# Side-chain changes in a minibinder against a MazF family regulator

A tryptophan lay on one strand of the binding site, among prolines, charged side chains and neighbouring loops. It belonged to the target, a MazF family transcriptional regulator from candidate division MSBL1, which was paired with a helical binder of 78 residues. Every structure and outcome here was computed, and none was measured.

Target sequence: MPYTRGEVVWGPEPFKSVVRPRPWVVLSNEKHPFHGEEYLAATLTTTKRKEVIEIKEEHWIEGGAPKKSYVAPWVIITLKHGDIQEKIGKLKLDFLEKVVEDLKSYISRKND

Starting binder: MELSPEERERVRKRAREVMREAMWAAMEGDEDNPALKEFLAAQGGTVETEEGKKLISTMLFKEFREAYLAKAEREASQ

Predicted complex (target, then binder):
């Protein structure tokens, strides 16, 4: 079964030298050309800085984090289905709208 | 004496909870975290050992769950 937009999963960082597993939130949907095999995902972090987006308790549909956590909307990777070990939970889709809005602001040239 | 199906399910649920907390602790470098220590000890390691360092770098849930359940089975038979 493909992972769906908003699901938080346990998966690797793409670098091989020192890999620490991390939580990732799936941002992509069924329109992704390799949906079911690959996903676009943003990282979760416990490191607070002004650019991260706080995940509050009410944002979780399922599961949760043991500590206050954030999404870093500029840390985006392609995750392979086979590299995902476990579903941790799921975040509300309206919360993800803020994540996508911030990501777009880093690459948009609207006001250039 | 072997664990009942109900006892095995309780152990599996506990393993999931331990793994979740251990994952966050490893991400933060929290070497004193009790769940991280429990994750490592079930697999024969500590933060200081080469076995433990490898376990932290891979954090494979299925392998941990099997080790955790095997440990519970051994303790129940003593």
């Amino acid at each position: 079964m493909p992972y769906t937009r908003g699901e938080v999963v346990w998966g690797p960082e793409p670098f091989k030298s020192v890999v620490r597993p991390r939580p990732w939130v799936v941002l992509s949907n069924e329109k992704h050309p390799f949906h079911g095999e690959e996903y676009l995902a943003a990282t979760l972090t416990t490191t607070k800085r002004k650019e991260v987006i706080e995940i509050k308790e009410e944002h979780w549909i399922e599961g949760g984090a043991p500590k206050k956590s954030y999404v870093a909307p500029w840390v985006i990777i392609t995750l392979k289905h086979g590299d995902i070990q476990e579903k941790i939970g799921k975040l509300k889709l309206d919360f993800l709208e803020k994540v996508v809005e911030d990501l777009k602001s880093y690459i948009s040239r609207k006001n250039d | 004496m072997e664990l009942s199906p109900e006892e095995r399910e309780r152990v599996r649920k506990r393993a999931r909870e331990v793994m979740r907390e251990a994952m966050w602790a490893a991400m933060e470098g929290d070497e004193d975290n009790p769940a991280l220590k429990e994750f490592l000890a079930a697999q024969g390691g500590t933060v200081e050992t080469e076995e433990g360092k490898k376990l932290i770098s891979t954090m494979l849930f299925k392998e941990f769950r099997e080790a955790y359940l095997a440990k519970a089975e051994r303790e129940a038979s003593q």

Each trial changed the best binder so far, called the parent.

## Trial 1: Met59→Gly and Phe64→Leu

The binder's loop residue Met59 packed against target Trp10 and Pro21, while Phe64 made no lasting contact. The variant's predicted affinity for the target decreased. No reliable complex emerged, and either change could have been responsible.

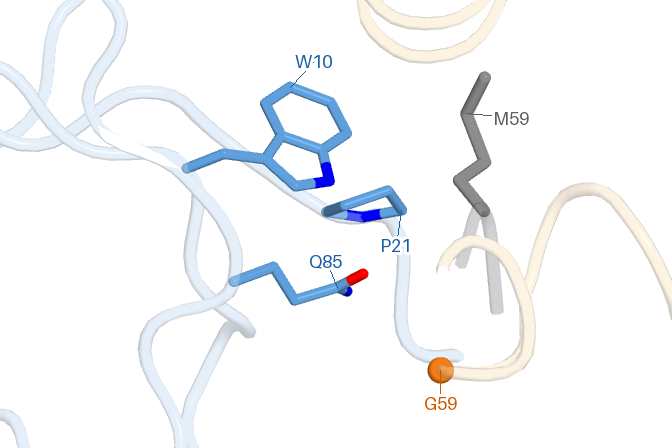
Met59→Gly overlaid on the parent's pose near target Trp10, Pro21 and Gln85, with the old side chain gray, the new residue orange and target residues blue. Each close-up shows one of several predicted models, with close polar atoms joined by dashes; a bond that most other predictions lack is treated as absent in the text.

## Trial 2: Met59→Gly

The methionine that touched target Trp10 and Pro21 was now replaced alone. This mutant was expected to bind less avidly than the parent. Its placement was again uncertain, probably because glycine has no side chain to cover those rings.

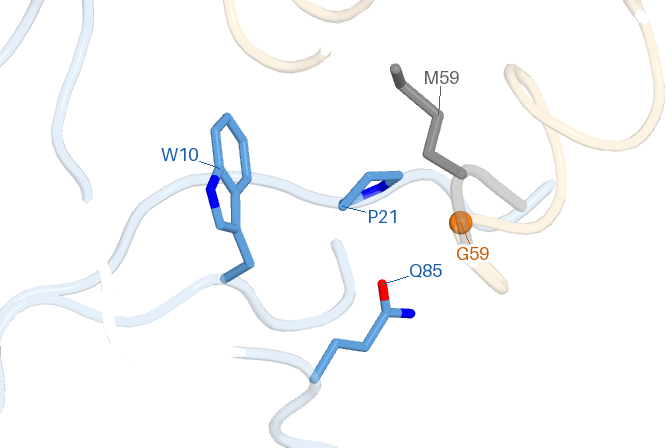
Met59→Gly with target Trp10, Pro21 and Gln85.

## Trial 3: Ala26→Val and Met59→Gly

The same glycine was paired with a change at Ala26, in the first helix, whose backbone hydrogen-bonded to target Arg20. In the model, this variant looked like a far better binder and became the parent.

Val26 only grazed target Arg20 and Gly59 brushed target Gln85, but binder Phe61 gained packing against Trp10. Comparison with trial 2 credited the valine, at least alongside Gly59. Its extra bulk may have helped the binder settle around the tryptophan.

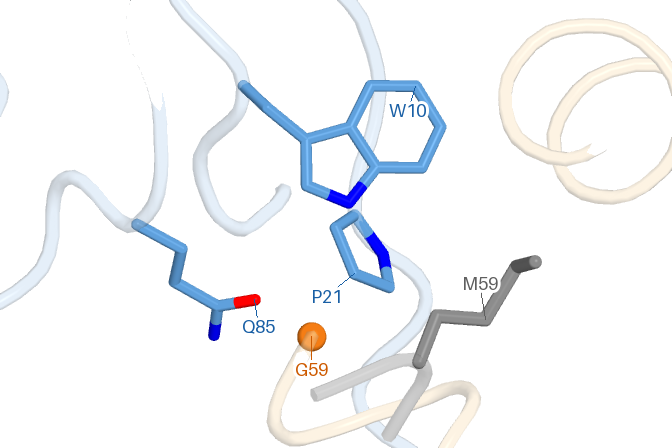
Met59→Gly beside target Trp10, Pro21 and Gln85.

## Trial 4: Val47→Pro, Leu60→Asn and Phe61→Tyr

Loop residues Val47 and Leu60 had no stable target contacts, whereas Phe61, in the fourth helix, lay against target Trp10. Predicted affinity increased, and all three changes were kept.

Tyr61 hydrogen-bonded to Trp10 and packed on both it and target Glu86, while binder Arg20 gained a hydrogen bond to the target's Gly64 backbone. Tyrosine's hydroxyl offered a plausible explanation, although Pro47 and Asn60 could have shaped their loops without touching the target.

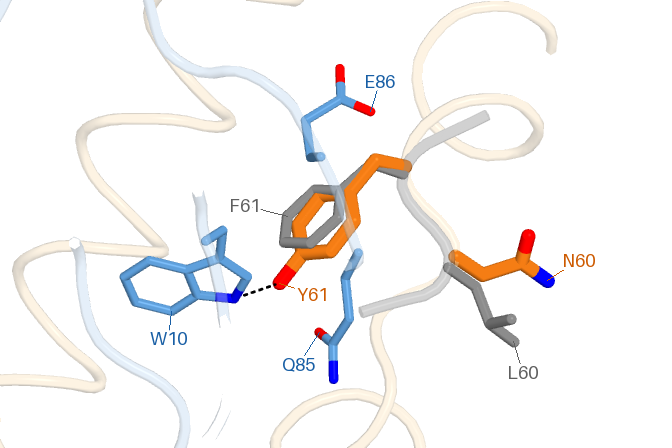
Phe61→Tyr and Leu60→Asn with target Trp10, Gln85 and Glu86.

## Trial 5: Val26→Gln

In the new parent, Val26 rested on target Trp10. The glutamine mutant was predicted to bind far less avidly. It had no dependable pose, suggesting that a long polar side chain fitted poorly beside the indole ring.

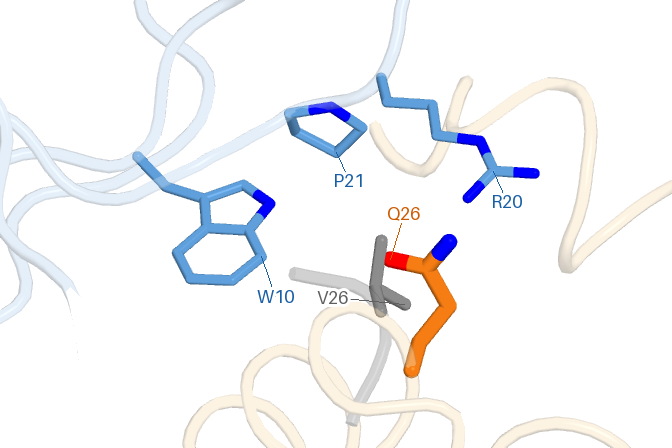
Val26→Gln with target Trp10, Arg20 and Pro21.

## Trial 6: Glu28→Gln, Ile56→Gln and Tyr61→Arg

Glu28, in the first helix, hydrogen-bonded to target Thr46 and formed a salt bridge with Lys67. Ile56, in the third, skimmed target Arg20 and Pro21, while Tyr61 engaged Trp10 and Glu86. The modelled variant looked like a far worse binder and could not be placed reliably. Losing either the negative charge or the aromatic ring might have accounted for this.

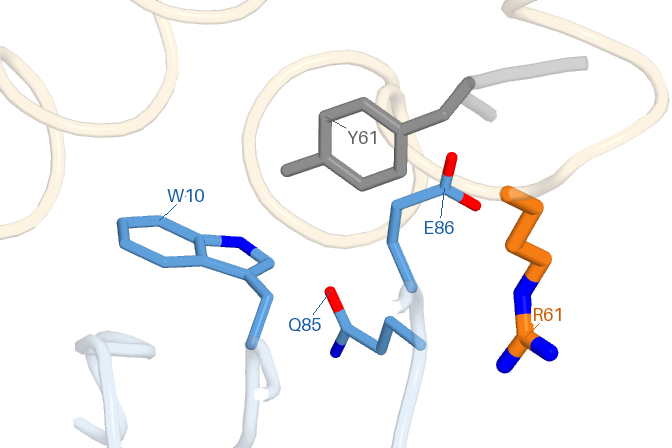
Tyr61→Arg overlaid on the parent's pose near target Trp10, Gln85 and Glu86.

## Trial 7: Arg20→Thr

Binder Arg20, in the first helix, bonded to the target's Gly64 backbone and packed on Ile88. Computed affinity decreased. Thr20 touched target Pro66 instead, and binder Trp24 picked up target Leu44. Threonine was probably too short to reach arginine's partners.

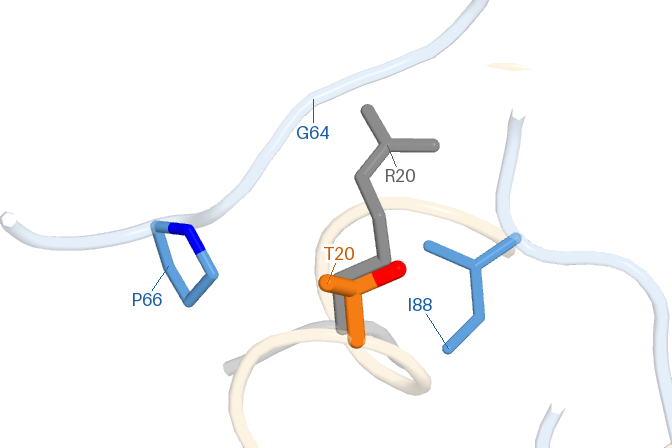
Arg20→Thr with target Gly64, Pro66 and Ile88.

## Trial 8: Glu31→Lys, Tyr61→His and Arg65→Leu

Loop residue Glu31 had no steady partner. Tyr61 engaged target Trp10 and Glu86, and Arg65, in the same helix, formed a salt bridge with Glu86. The mutant was expected to bind far less avidly.

His61 kept tyrosine's partners and added target Gln85, but Lys31 and Leu65 held no lasting contacts. Binder Trp24 also lost target Lys67, and Val26 lost Trp10. The missing salt bridge and packing may have outweighed histidine's bonds.

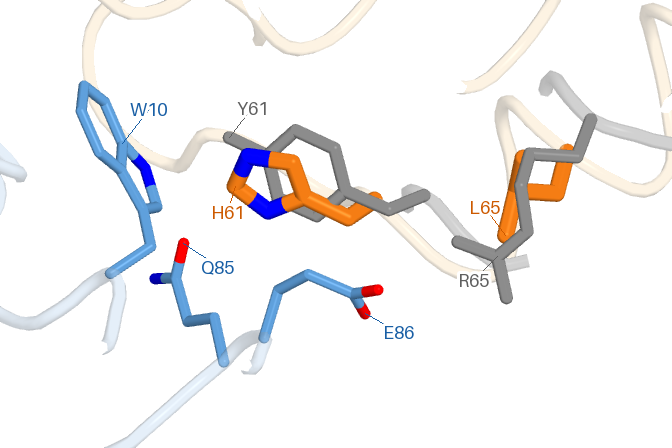
Tyr61→His and Arg65→Leu with target Trp10, Gln85 and Glu86.

## Trial 9: Glu21→Leu, Ile56→Val and Arg65→Tyr

Glu21, in the first helix, lay against target Pro66, Ile56 grazed target Arg20 and Pro21, and Arg65 paired with Glu86. This variant looked far worse in the prediction, with no trustworthy pose. Tyrosine could not supply arginine's charge, though the other changes may also have mattered.

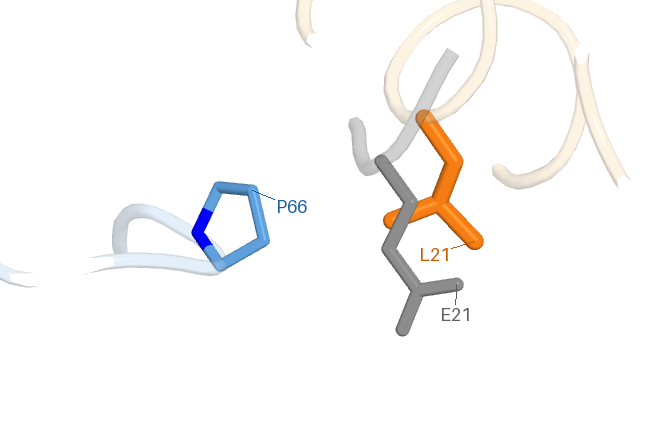
Glu21→Leu with target Pro66.

## Trial 10: Arg20→Gln, Glu21→Arg and Trp24→Phe

Binder Arg20 contacted target Gly64 and Ile88, and Glu21 touched Pro66. Nearby, Trp24 spread across target Pro23, Ala65, Pro66, Lys67 and Ile88 and hydrogen-bonded to Ser69. Predicted affinity fell sharply.

Gln20 made only glancing contacts, while Arg21 stayed on Pro66. Phe24 packed on target Trp10, Thr46, Ala65 and Pro66, without the Ser69 bond. Binder Tyr61 gained contacts with Pro21 and Gln85, but Met23 lost Glu86 and Ile88, and Val26 lost Trp10. A smaller ring lacking the indole NH may have unsettled the whole helix.

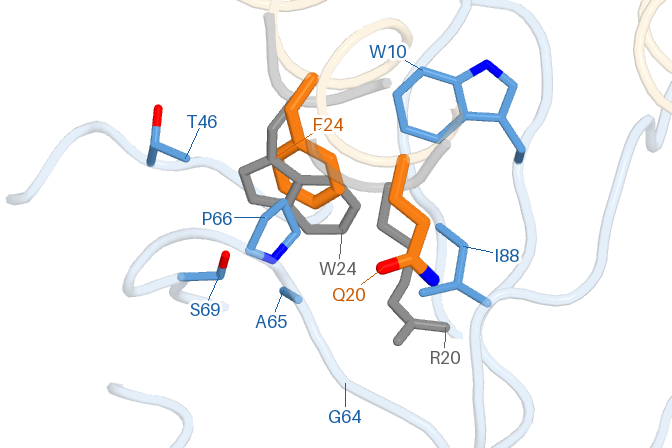
Trp24→Phe and Arg20→Gln with target Trp10, Thr46, Gly64, Ala65, Pro66, Ser69 and Ile88.

## Trial 11: Glu21→Arg and Glu28→Asn

These glutamates met the target at Pro66 and at Thr46 and Lys67, respectively. The mutant was predicted to bind far less avidly, and its position was unresolved. Both changes removed negative charge near the target's lysine, a possible cause.

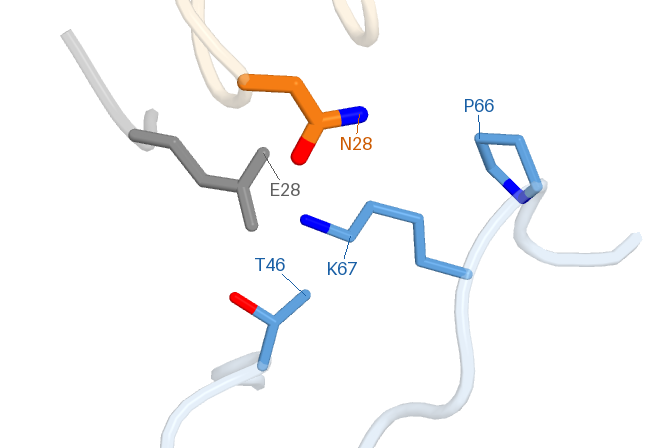
Glu28→Asn with target Thr46, Pro66 and Lys67.

## Trial 12: Met27→Asp, Glu28→Trp and Ser57→Asn

Met27 packed on target Arg22 and Pro23, Glu28 held Thr46 and Lys67, and the backbone of Ser57 bonded to Gln85. As modelled, the variant looked like a far worse binder and gave no convincing complex. Aspartate probably replaced methionine's greasy surface poorly, and tryptophan could form no salt bridge.

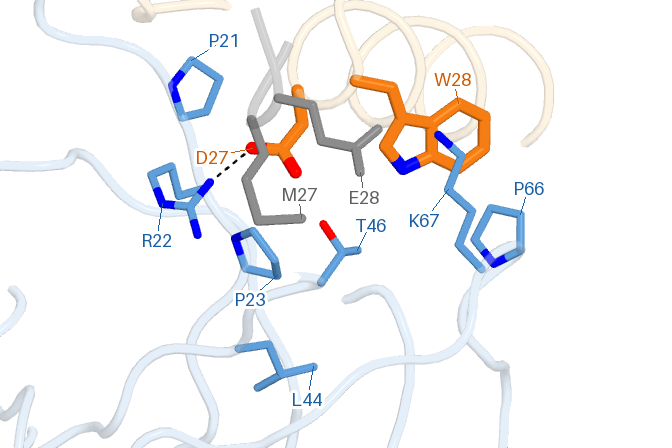
Met27→Asp and Glu28→Trp with target Pro21, Arg22, Pro23, Leu44, Thr46, Pro66 and Lys67.

## Trial 13: Glu28→Met and Glu31→Asp

Glu28 engaged target Thr46 and Lys67, whereas Glu31 had no regular partner. Computed affinity dropped steeply, and no reliable pose remained. Since Asp31 preserved its charge, the likelier cause was the loss of the carboxylate at position 28.

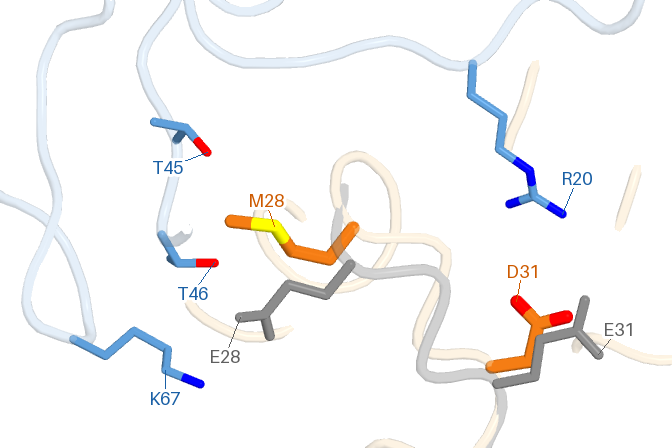
Glu28→Met and Glu31→Asp overlaid on the parent's pose near target Arg20, Thr45, Thr46 and Lys67.

## Trial 14: Ile56→Gln

Ile56 made only faint contact with target Arg20 and Pro21. The mutant was expected to bind more avidly and became the parent.

Gln56 just brushed Pro21, and binder Tyr61 gained packing on target Gln85. A polar residue may have suited this edge of the interface, though the contacts explained little. The result also pointed to the other two changes as the trouble in trial 6.

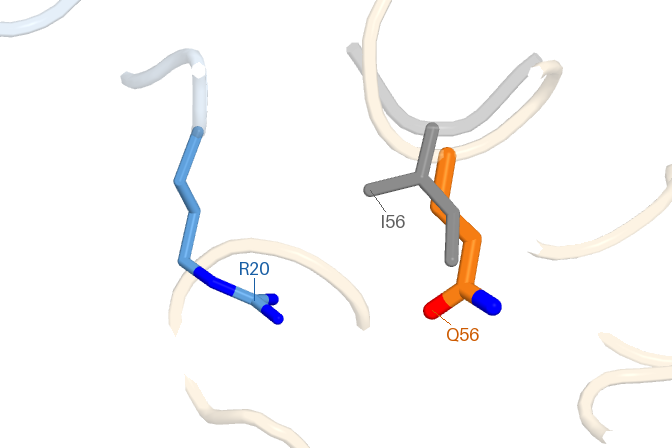
Ile56→Gln with target Arg20.

## Trial 15: Met19→Ala

Met19, in the first helix, packed against target Glu86. The alanine variant looked like a far worse binder in the prediction and lacked a credible pose. Shortening the side chain presumably left a gap at the interface or within the binder.

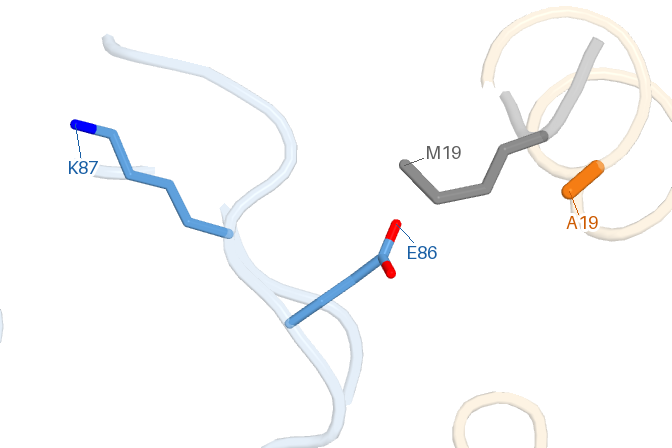
Met19→Ala with target Glu86 and Lys87.

## Trial 16: Glu21→Val

Glu21 now scarcely touched target Pro66. Predicted affinity decreased greatly, and the binder could not be placed with confidence. So faint a contact did not explain the loss. Glutamate's charge may have stabilized the binder's arginine-rich helix or complemented the target.

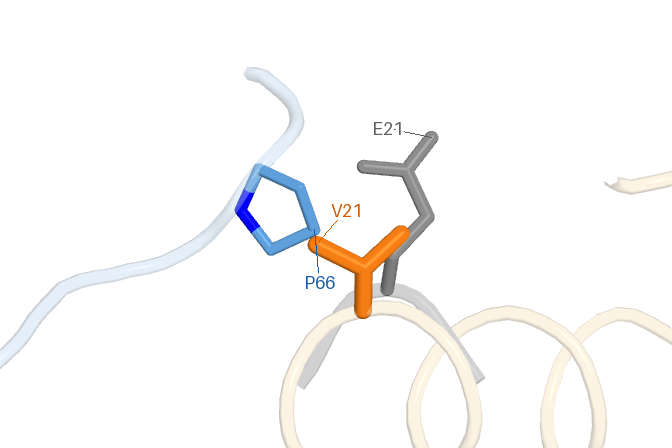
Glu21→Val with target Pro66.

## The resulting design

The best design came from trial 14 and carried Ala26→Val, Val47→Pro, Ile56→Gln, Met59→Gly, Leu60→Asn and Phe61→Tyr. It was predicted to bind far better than the starting binder, with a confidently modelled interface.

Final binder: MELSPEERERVRKRAREVMREAMWAVMEGDEDNPALKEFLAAQGGTPETEEGKKLQSTGNYKEFREAYLAKAEREASQ

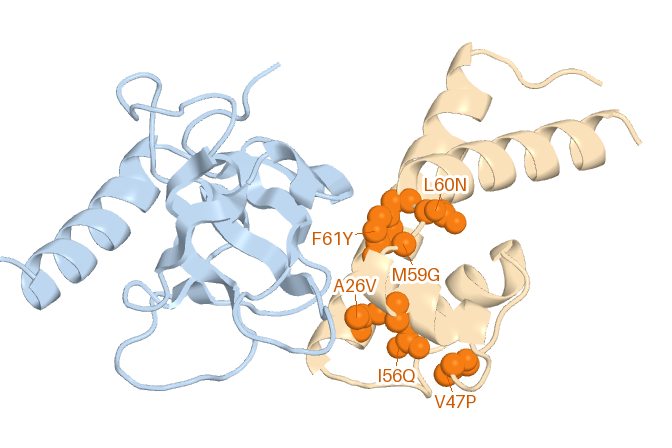
The final complex, with the target pale blue, the binder pale orange and side chains that differ from the start as orange spheres.

## What the predictions favored

The predictions favored surrounding target Trp10 with binder Met23, a compact hydrophobic Val26 and an aromatic, hydrogen-bonding Tyr61. Target Glu86 was met by packing from Met19 and positive charge from Arg65. Along the first helix, the long binder Arg20 reached target Gly63 and Ile88, Trp24 covered the proline-rich patch and bonded to Ser69, Met27 lay on Arg22 and Pro23, and acidic Glu28 held Thr46 and Lys67. At the margin, glutamine was preferred to isoleucine at binder position 56.

The binder changes to avoid were shortening Met19 or Arg20, placing glutamine at 26, replacing Glu21, and introducing Gly59 without Val26. Every variant that replaced Trp24, Met27, Glu28, Tyr61 or Arg65 also had much weaker predicted binding, although each carried other changes, so the individual importance of these residues remained an inference.